# Reshaping a minibinder against NEDD8

The target was the ubiquitin-like protein NEDD8: MACLVQGRCLFLQTLTGKEIEIDIEPTDKVERIKERVEEKEGIPPQQQRLIYSGKQMNDEKTAADYKIQGGSVLHLVLALRGGGLR

The starting minibinder was: SLALVNAFARRMKRIFDEIGLKAIEESEDIQRQLGNAFIDFVKENGVAAQDAANVFLDNGMSEENIMFLLYLFMKMRQEREREEAALYQ

Backbone model:
């Protein structure tokens, strides 16, 4: 246990100011992070847009690819009209 | 009013079109001005930021630019809240 970093704690901020706490692994894809958000908030992953340091995150990349660390803050916005069709 | 929301949307689109996202990303001063302008607009007009974002889309602003402007809104709102909290400590 002590030899591995487990359960990085992420904070997601919404447009309404709600803060959501998510545990992740460095190998988790962004799509998995969206699934955990769905579990907590009921928002389907295809409606989620995650932003880290001003950049929209790609579902196929991992948390490690964005160099996300414990205590990192992500921003959550919802898909715009028409944007969810892709 | 709808006219005011569309006027703001056209102003935001013009700024992003003329300056460019990369240059905005490199200037904290421009970022602060844009984020604060959006916060003030939302407050003065009683419009949810998500609803304004859809009007930005309707006025031809790219999704990439809209997402960055929404990010600036959230970032500056957090900074204002932190500054206000520090004032009362």
């Amino acid at each position: 246990m002590a030899c591995l970093v487990q359960g990085r704690c992420l904070f997601l901020q919404t447009l309404t100011g709600k803060e959501i706490e998510i545990d992740i692994e460095p190998t988790d894809k962004v799509e998995r992070i969206k699934e955990r958000v769905e579990e907590k908030e009921g928002i389907p992953p295809q409606q989620q847009r995650l932003i880290y340091s001003g950049k929209q995150m790609n579902d196929e990349k991992t948390a490690a690819d964005y160099k996300i660390q414990g205590g990192s803050v992500l921003h959550l916005v919802l898909a715009l009209r028409g944007g969810g069709l892709r | 009013s709808l006219a005011l929301v569309n006027a703001f949307a056209r102003r935001m689109k013009r700024i992003f079109d003329e300056i460019g996202l990369k240059a905005i990303e490199e200037s904290e001063d421009i970022q602060r001005q844009l984020g604060n302008a959006f916060i003030d607009f939302v407050k003065e007009n009683g419009v949810a930021a998500q609803d304004a974002a859809n009007v930005f889309l309707d006025n031809g602003m790219s999704e990439e630019n809209i997402m960055f402007l929404l990010y600036l809104f959230m970032k500056m709102r957090q900074e204002r809240e932190r500054e206000e909290a520090a004032l009362y400590q």

Every structure and binding effect described here was computed, and none was measured.

## Helix 5 and the charged contacts

The first mutant changed E to W at position 25 and M to Y at position 74. The binder's E25 had formed a salt bridge with target K55, while M74 lay against target L15, H75 and V77. With these replacements, predicted affinity fell sharply, and no reliable complex emerged. Lost charge pairing or added bulk could have been responsible. The starting design remained the parent, the best design so far and the basis for the next mutant.

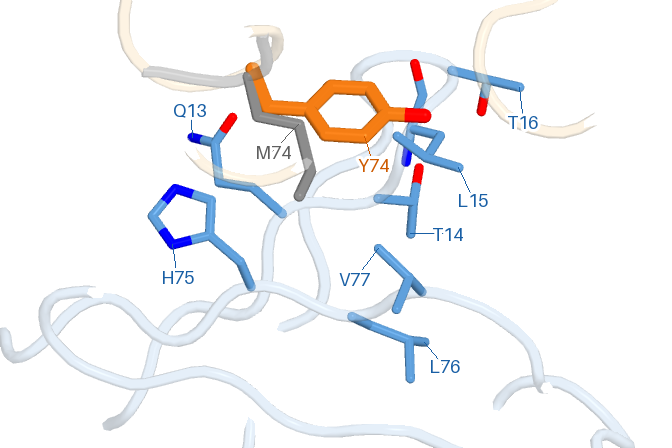
M to Y at position 74, overlaid on the parent's pose, with the old side chain gray, the new one orange and target residues, including L15, H75 and V77, blue. Each close-up shows one of several predicted models, with close polar atoms joined by dashes; the text follows the consensus of the predictions, so the two can differ.

Next came F to D at position 68 and R to Y at position 77, both in helix 5. F68 had rested on target G54, and R77 had hydrogen-bonded to the backbone of target T14 and L15. The pair was expected to weaken the complex greatly. No dependable pose was found, perhaps because aspartate covers a surface poorly, or because tyrosine cannot match arginine's several hydrogen-bond donors.

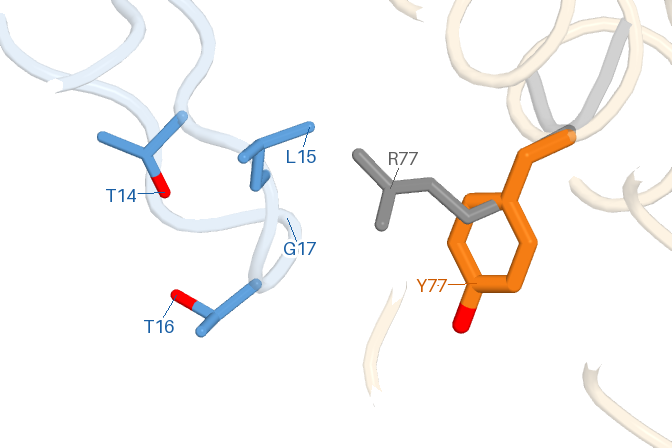
R to Y at position 77, overlaid on the parent's pose, beside target T14 and L15.

Replacing D with E at position 58 lengthened a helix 4 side chain that had formed a salt bridge with target R81. The model indicated impaired binding and could not place the binder with confidence. Since the charge was preserved, the extra length or flexibility was the likelier problem.

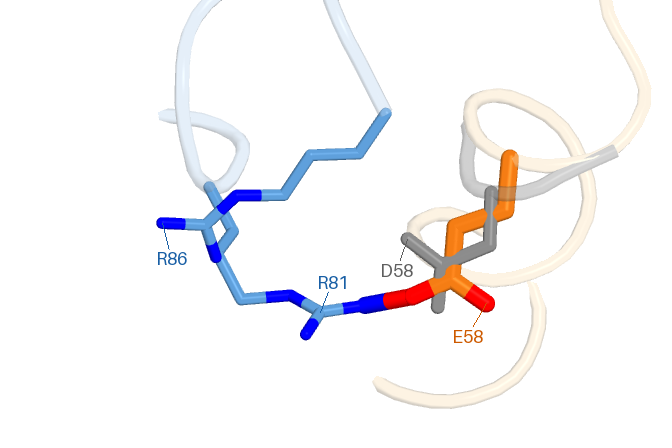
D to E at position 58, with target R81 and R86.

Another mutant combined E to H at position 25, the partner of target K55, with Q to M at position 78, which had grazed target Q13. Predicted affinity stayed about where it was, and the parent was retained. H25 only brushed target G54 and K55, M78 settled against target Q13 and V73, and binder N54 stopped packing against target R81. The gains may have offset the losses, and the salt bridge at position 25 appeared dispensable here.

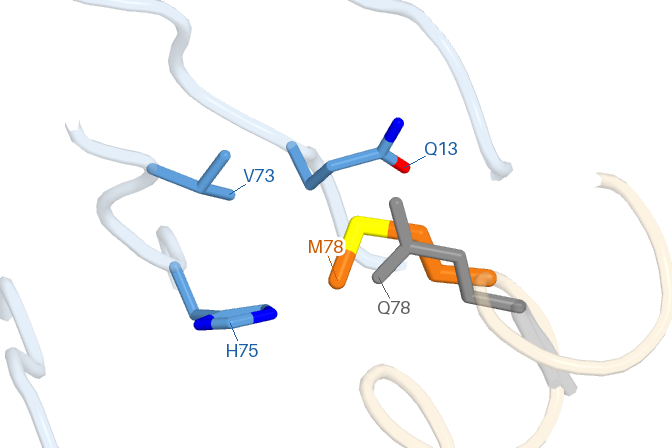
Q to M at position 78, with target Q13, V73 and H75.

## The strand surface around target I51

Three replacements came together: Q to F at position 50, E to L at position 63 and M to A at position 67. Q50 had touched target L15 and hydrogen-bonded to the backbone of target L78, E63 had paired with target R49, and M67 had covered target R49, I51, V77 and L80. The complex was expected to be far weaker, and it had no trustworthy pose. Removing a hydrogen bond, a charge and a nonpolar anchor at once left the blame hard to assign.

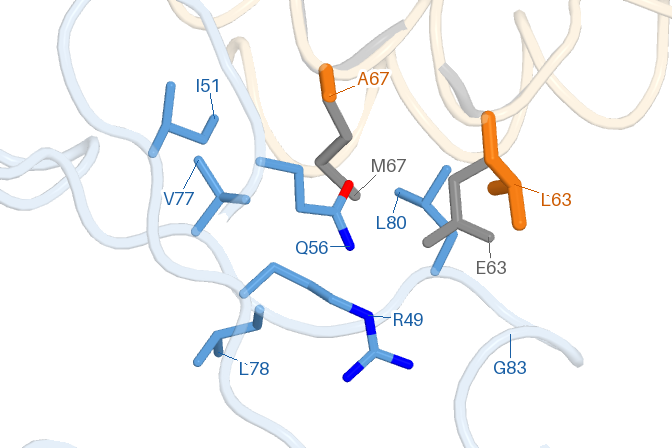
M to A at position 67 and E to L at position 63, overlaid on the parent's pose, near target R49, I51, V77 and L80.

The next mutant changed A to G at position 53, which had lightly touched target L80, and M to L at position 67, over the target's I51 and V77 patch. Modelled binding improved greatly, and this became the parent. G53 still skimmed target L80. L67 kept target R49, I51 and V77 and exchanged L80 for Q56, while binder M74 lost its contact with target V77. Branched, less flexible leucine may have fitted the patch better, or glycine may have let helix 4 sit closer.

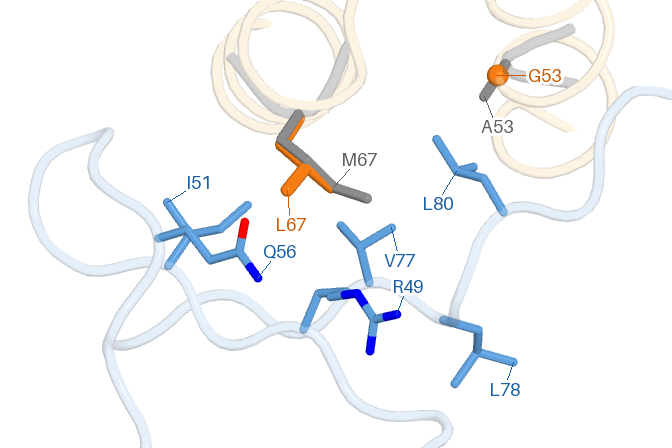
M to L at position 67 and A to G at position 53, with target R49, I51, Q56, V77 and L80.

Then came F to L at position 38, F to Y at position 68 and Y to W at position 71. F38 had no lasting target contact, F68 lay on target G54, and Y71 spanned target I51, S53, G54 and H75. Predicted affinity rose, and all three replacements were carried forward. The contact partners were unchanged, so they did not explain the gain, though tryptophan's broader ring may have covered the same surface more fully.

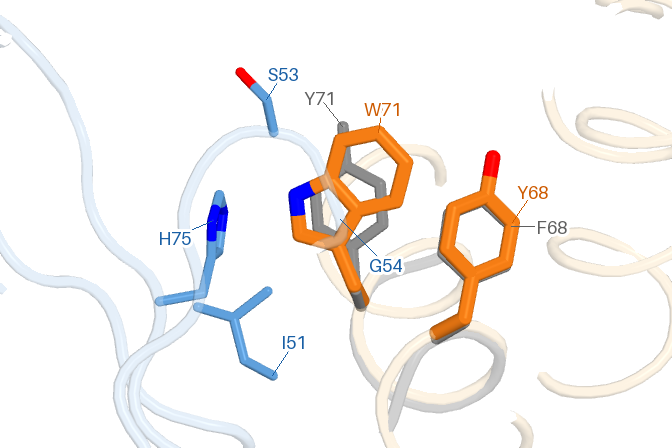
Y to W at position 71 and F to Y at position 68, with target I51, S53, G54 and H75.

## The target's L15 loop and the interface edges

One mutant changed L to K at position 57, D to A at position 58 and R to K at position 77. The old residues had, respectively, packed against target L80, paired with target R81 and bonded to the backbone of target T14 and L15. The set was expected to weaken the complex severely, and no convincing pose remained. Lysine may have been too polar beside a leucine, or a poor stand-in for arginine's hydrogen bonds.

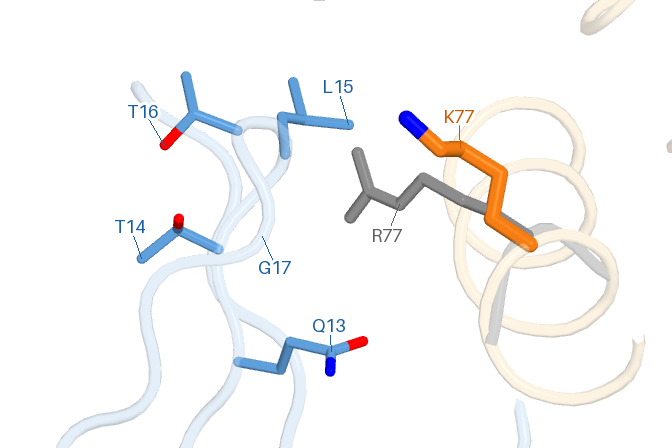
R to K at position 77, overlaid on the parent's pose, near target T14 and L15.

L to Q at position 67 was paired with F to Q at position 73. L67 had contacted target R49, I51, Q56 and V77, and F73 had leaned on target L15. The model returned much poorer binding, with no settled arrangement. Both replacements put polar amides against largely nonpolar surfaces, where shedding water probably cost more than it repaid.

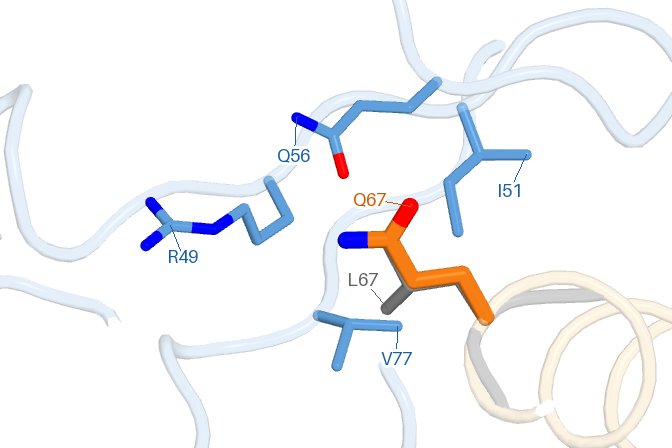
L to Q at position 67, overlaid on the parent's pose, with target R49, I51, Q56 and V77.

The following mutant changed E to R at position 63 and E to Y at position 64. E63 had formed a salt bridge with target R49, while E64 had just reached target K55. Computed affinity dropped steeply, and the binder's placement became uncertain. Removing two negative charges and adding a positive one likely suited this basic region poorly.

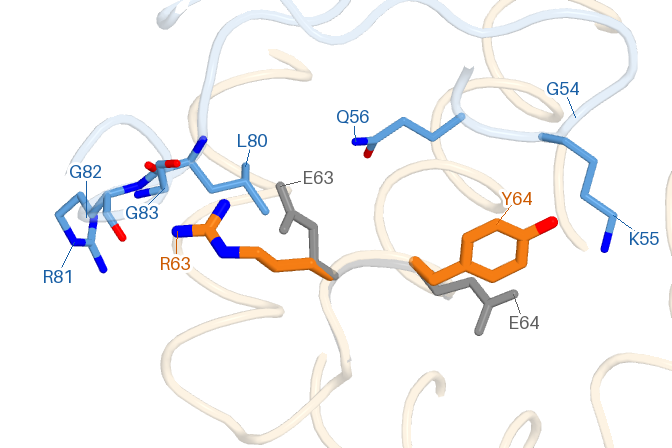
E to R at position 63 and E to Y at position 64, overlaid on the parent's pose, near target K55, Q56, L80 and R81.

Q to K at position 78 altered a residue in glancing contact with target Q13 and H75. It was expected to strengthen the complex, and the mutant became the parent. K78 only grazed target Q13, while binder L57 gained packing against target R81. The lysine's own contacts offered no explanation, so the effect may have been indirect.

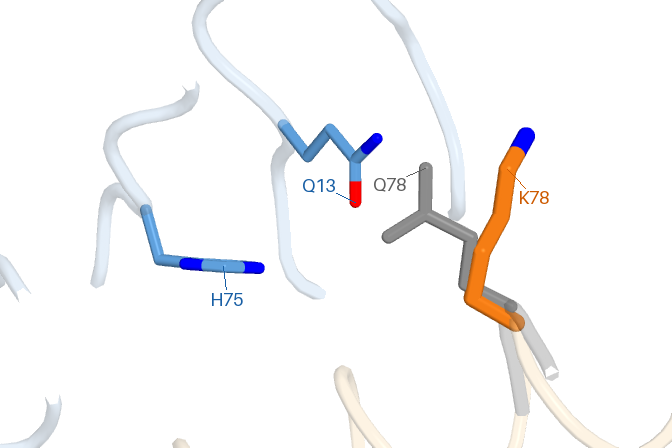
Q to K at position 78, with target Q13 and H75.

## Along the target's tail

L to Y at position 57 came with F to S at position 73. L57 had lain against target L80 and R81, and F73 against target L15. Modelled binding was badly impaired, with no reliable pose. Tyrosine may have crowded the tail, or small, polar serine may have left target L15 uncovered.

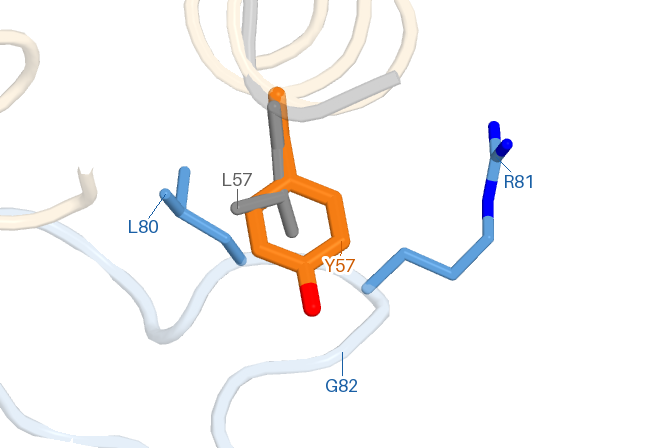
L to Y at position 57, with target L80, R81 and G82.

Next were N to E at position 6, G to A at position 53 and Y to F at position 68. N6 had no persistent target contact, G53 skimmed target L80, and Y68 rested on target G54. Predicted affinity fell a long way. Those contacts were unchanged, but binder A49 and Q50 lost their packing against target L15 and L78, respectively. The restored methyl at position 53 might have nudged helix 4, though the other replacements could also have contributed.

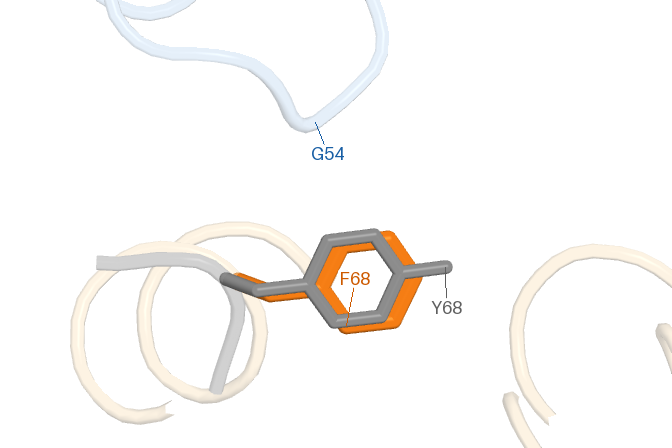
Y to F at position 68, with target G54.

I to V at position 66 trimmed a side chain that touched target L80. The complex was expected to be about as strong as before, and the parent stayed. Valine still reached target L80, suggesting that isoleucine's extra carbon added little.

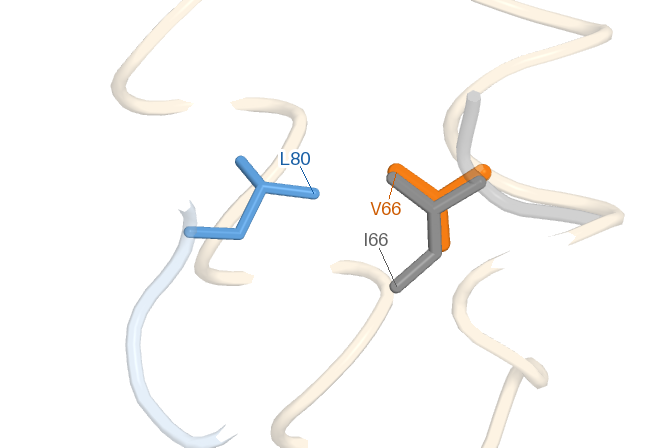
I to V at position 66, with target L80.

I to V at position 66 then returned alongside A to K at position 23, L to Y at position 57 and D to S at position 58. A23 had no stable target contact, I66 touched target L80, and L57 touched target L80 and R81. In this parent, D58 lay against target G82 and bonded to the backbone of target G84. The model showed improved binding, and all four replacements were kept.

Y57 and V66 packed against target L80, now joined by binder E63. S58 hydrogen-bonded to the backbone of target G83, and K23 had no regular partner. Tyrosine was therefore acceptable at position 57: its smaller neighbours may have made room, or the earlier loss may have come from serine at position 73.

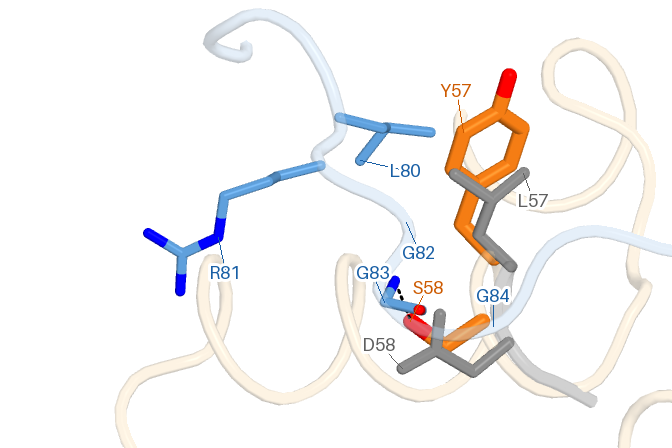
D to S at position 58 and L to Y at position 57, along target L80 to G84.

## Side chains facing target H75, L78 and L80

W to S at position 71 removed the ring spanning target I51, S53, G54 and H75. Predicted affinity plunged, and no credible pose was found. Tyrosine and tryptophan had both covered this patch, which serine was probably too small and polar to do.

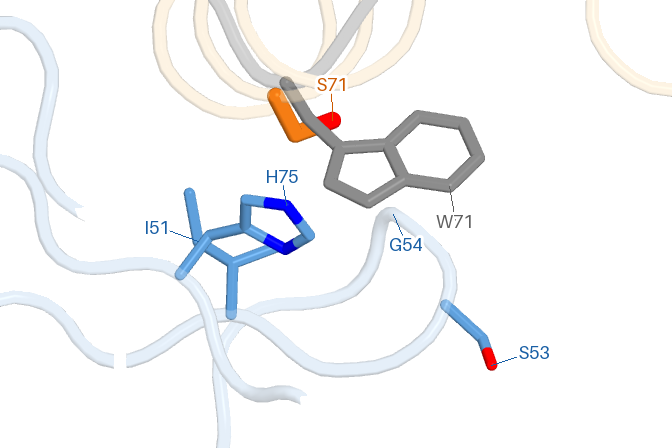
W to S at position 71, overlaid on the parent's pose, with target I51, S53, G54 and H75.

V to F at position 66 enlarged a side chain sitting against target L80. This was expected to weaken the complex greatly, and the binding arrangement was left unresolved. Since isoleucine and valine had performed alike, the space likely suited a compact branched side chain but could not hold the ring.

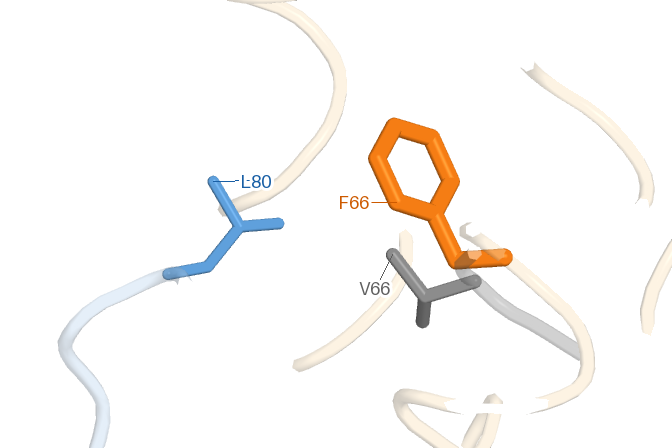
V to F at position 66, with target L80.

W to A at position 71 was combined with M to F at position 74. W71 had covered the patch around target I51, and M74 had touched target T14, L15 and H75. Computed binding was far poorer, again without a dependable pose. Given the serine result, losing tryptophan could have been enough, leaving the effect of phenylalanine unknown.

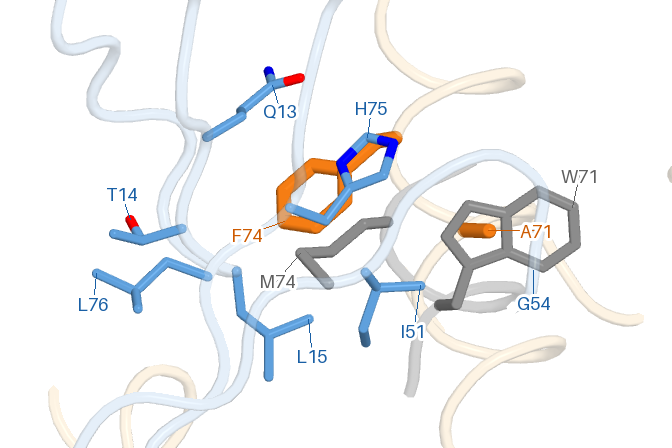
M to F at position 74 and W to A at position 71, with target T14, L15, I51 and H75.

Q to N at position 50 shortened a residue that had packed against target L15 and L78 and hydrogen-bonded to the latter's backbone. Predicted affinity fell sharply. N50 kept only the contact with target L15, suggesting that the same amide on a shorter stalk could no longer reach target L78.

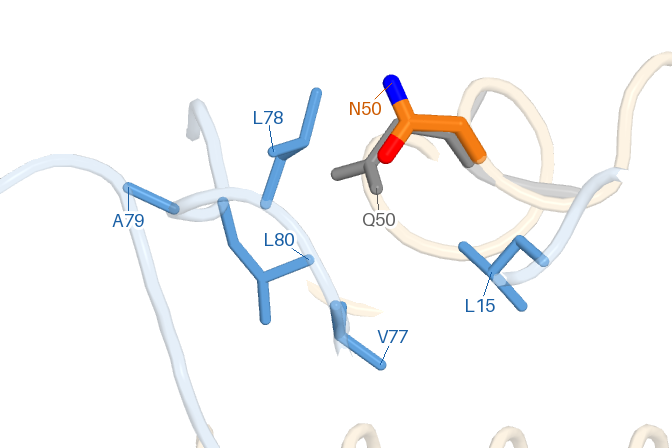
Q to N at position 50, with target L15 and L78.

## The whole interface

The best design was the parent formed by the joint replacements at positions 23, 57, 58 and 66, which also inherited L38, G53, L67, Y68, W71 and K78. It had a confidently modelled interface and was predicted to bind far better than the starting design.

Its sequence was: SLALVNAFARRMKRIFDEIGLKKIEESEDIQRQLGNALIDFVKENGVAAQDAGNVFYSNGMSEENVLYLLWLFMKMRKEREREEAALYQ

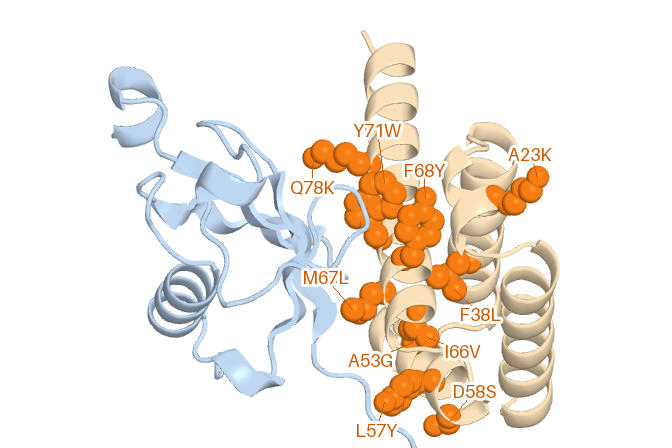
The final complex, with the target pale blue, the binder pale orange and side chains that differ from the start as orange spheres.

The predictions favored a nonpolar face on helix 5 against NEDD8's strands: leucine at binder position 67 over target I51 and V77, and a large aromatic at 71 reaching target H75. Binder L70, F73 and M74 gathered around target L15, with R77 bonding to that loop's backbone, although none of these was tested alone.

Along the target's tail, they favored glutamine at binder position 50, long enough to bond to target L78, and valine or isoleucine at 66 beside target L80. Glycine at 53, tyrosine at 57 and serine at 58 did well in combinations, and glutamate at 63 complemented target R49.

The clearest things to avoid, by these predictions, were a small side chain at binder position 71, a shorter amide at 50, a ring at 66 and a longer acid at 58. Mutants that made 67 or 73 polar, removed the acid at 63, or replaced M74 or R77 also fared poorly, though each carried other replacements too.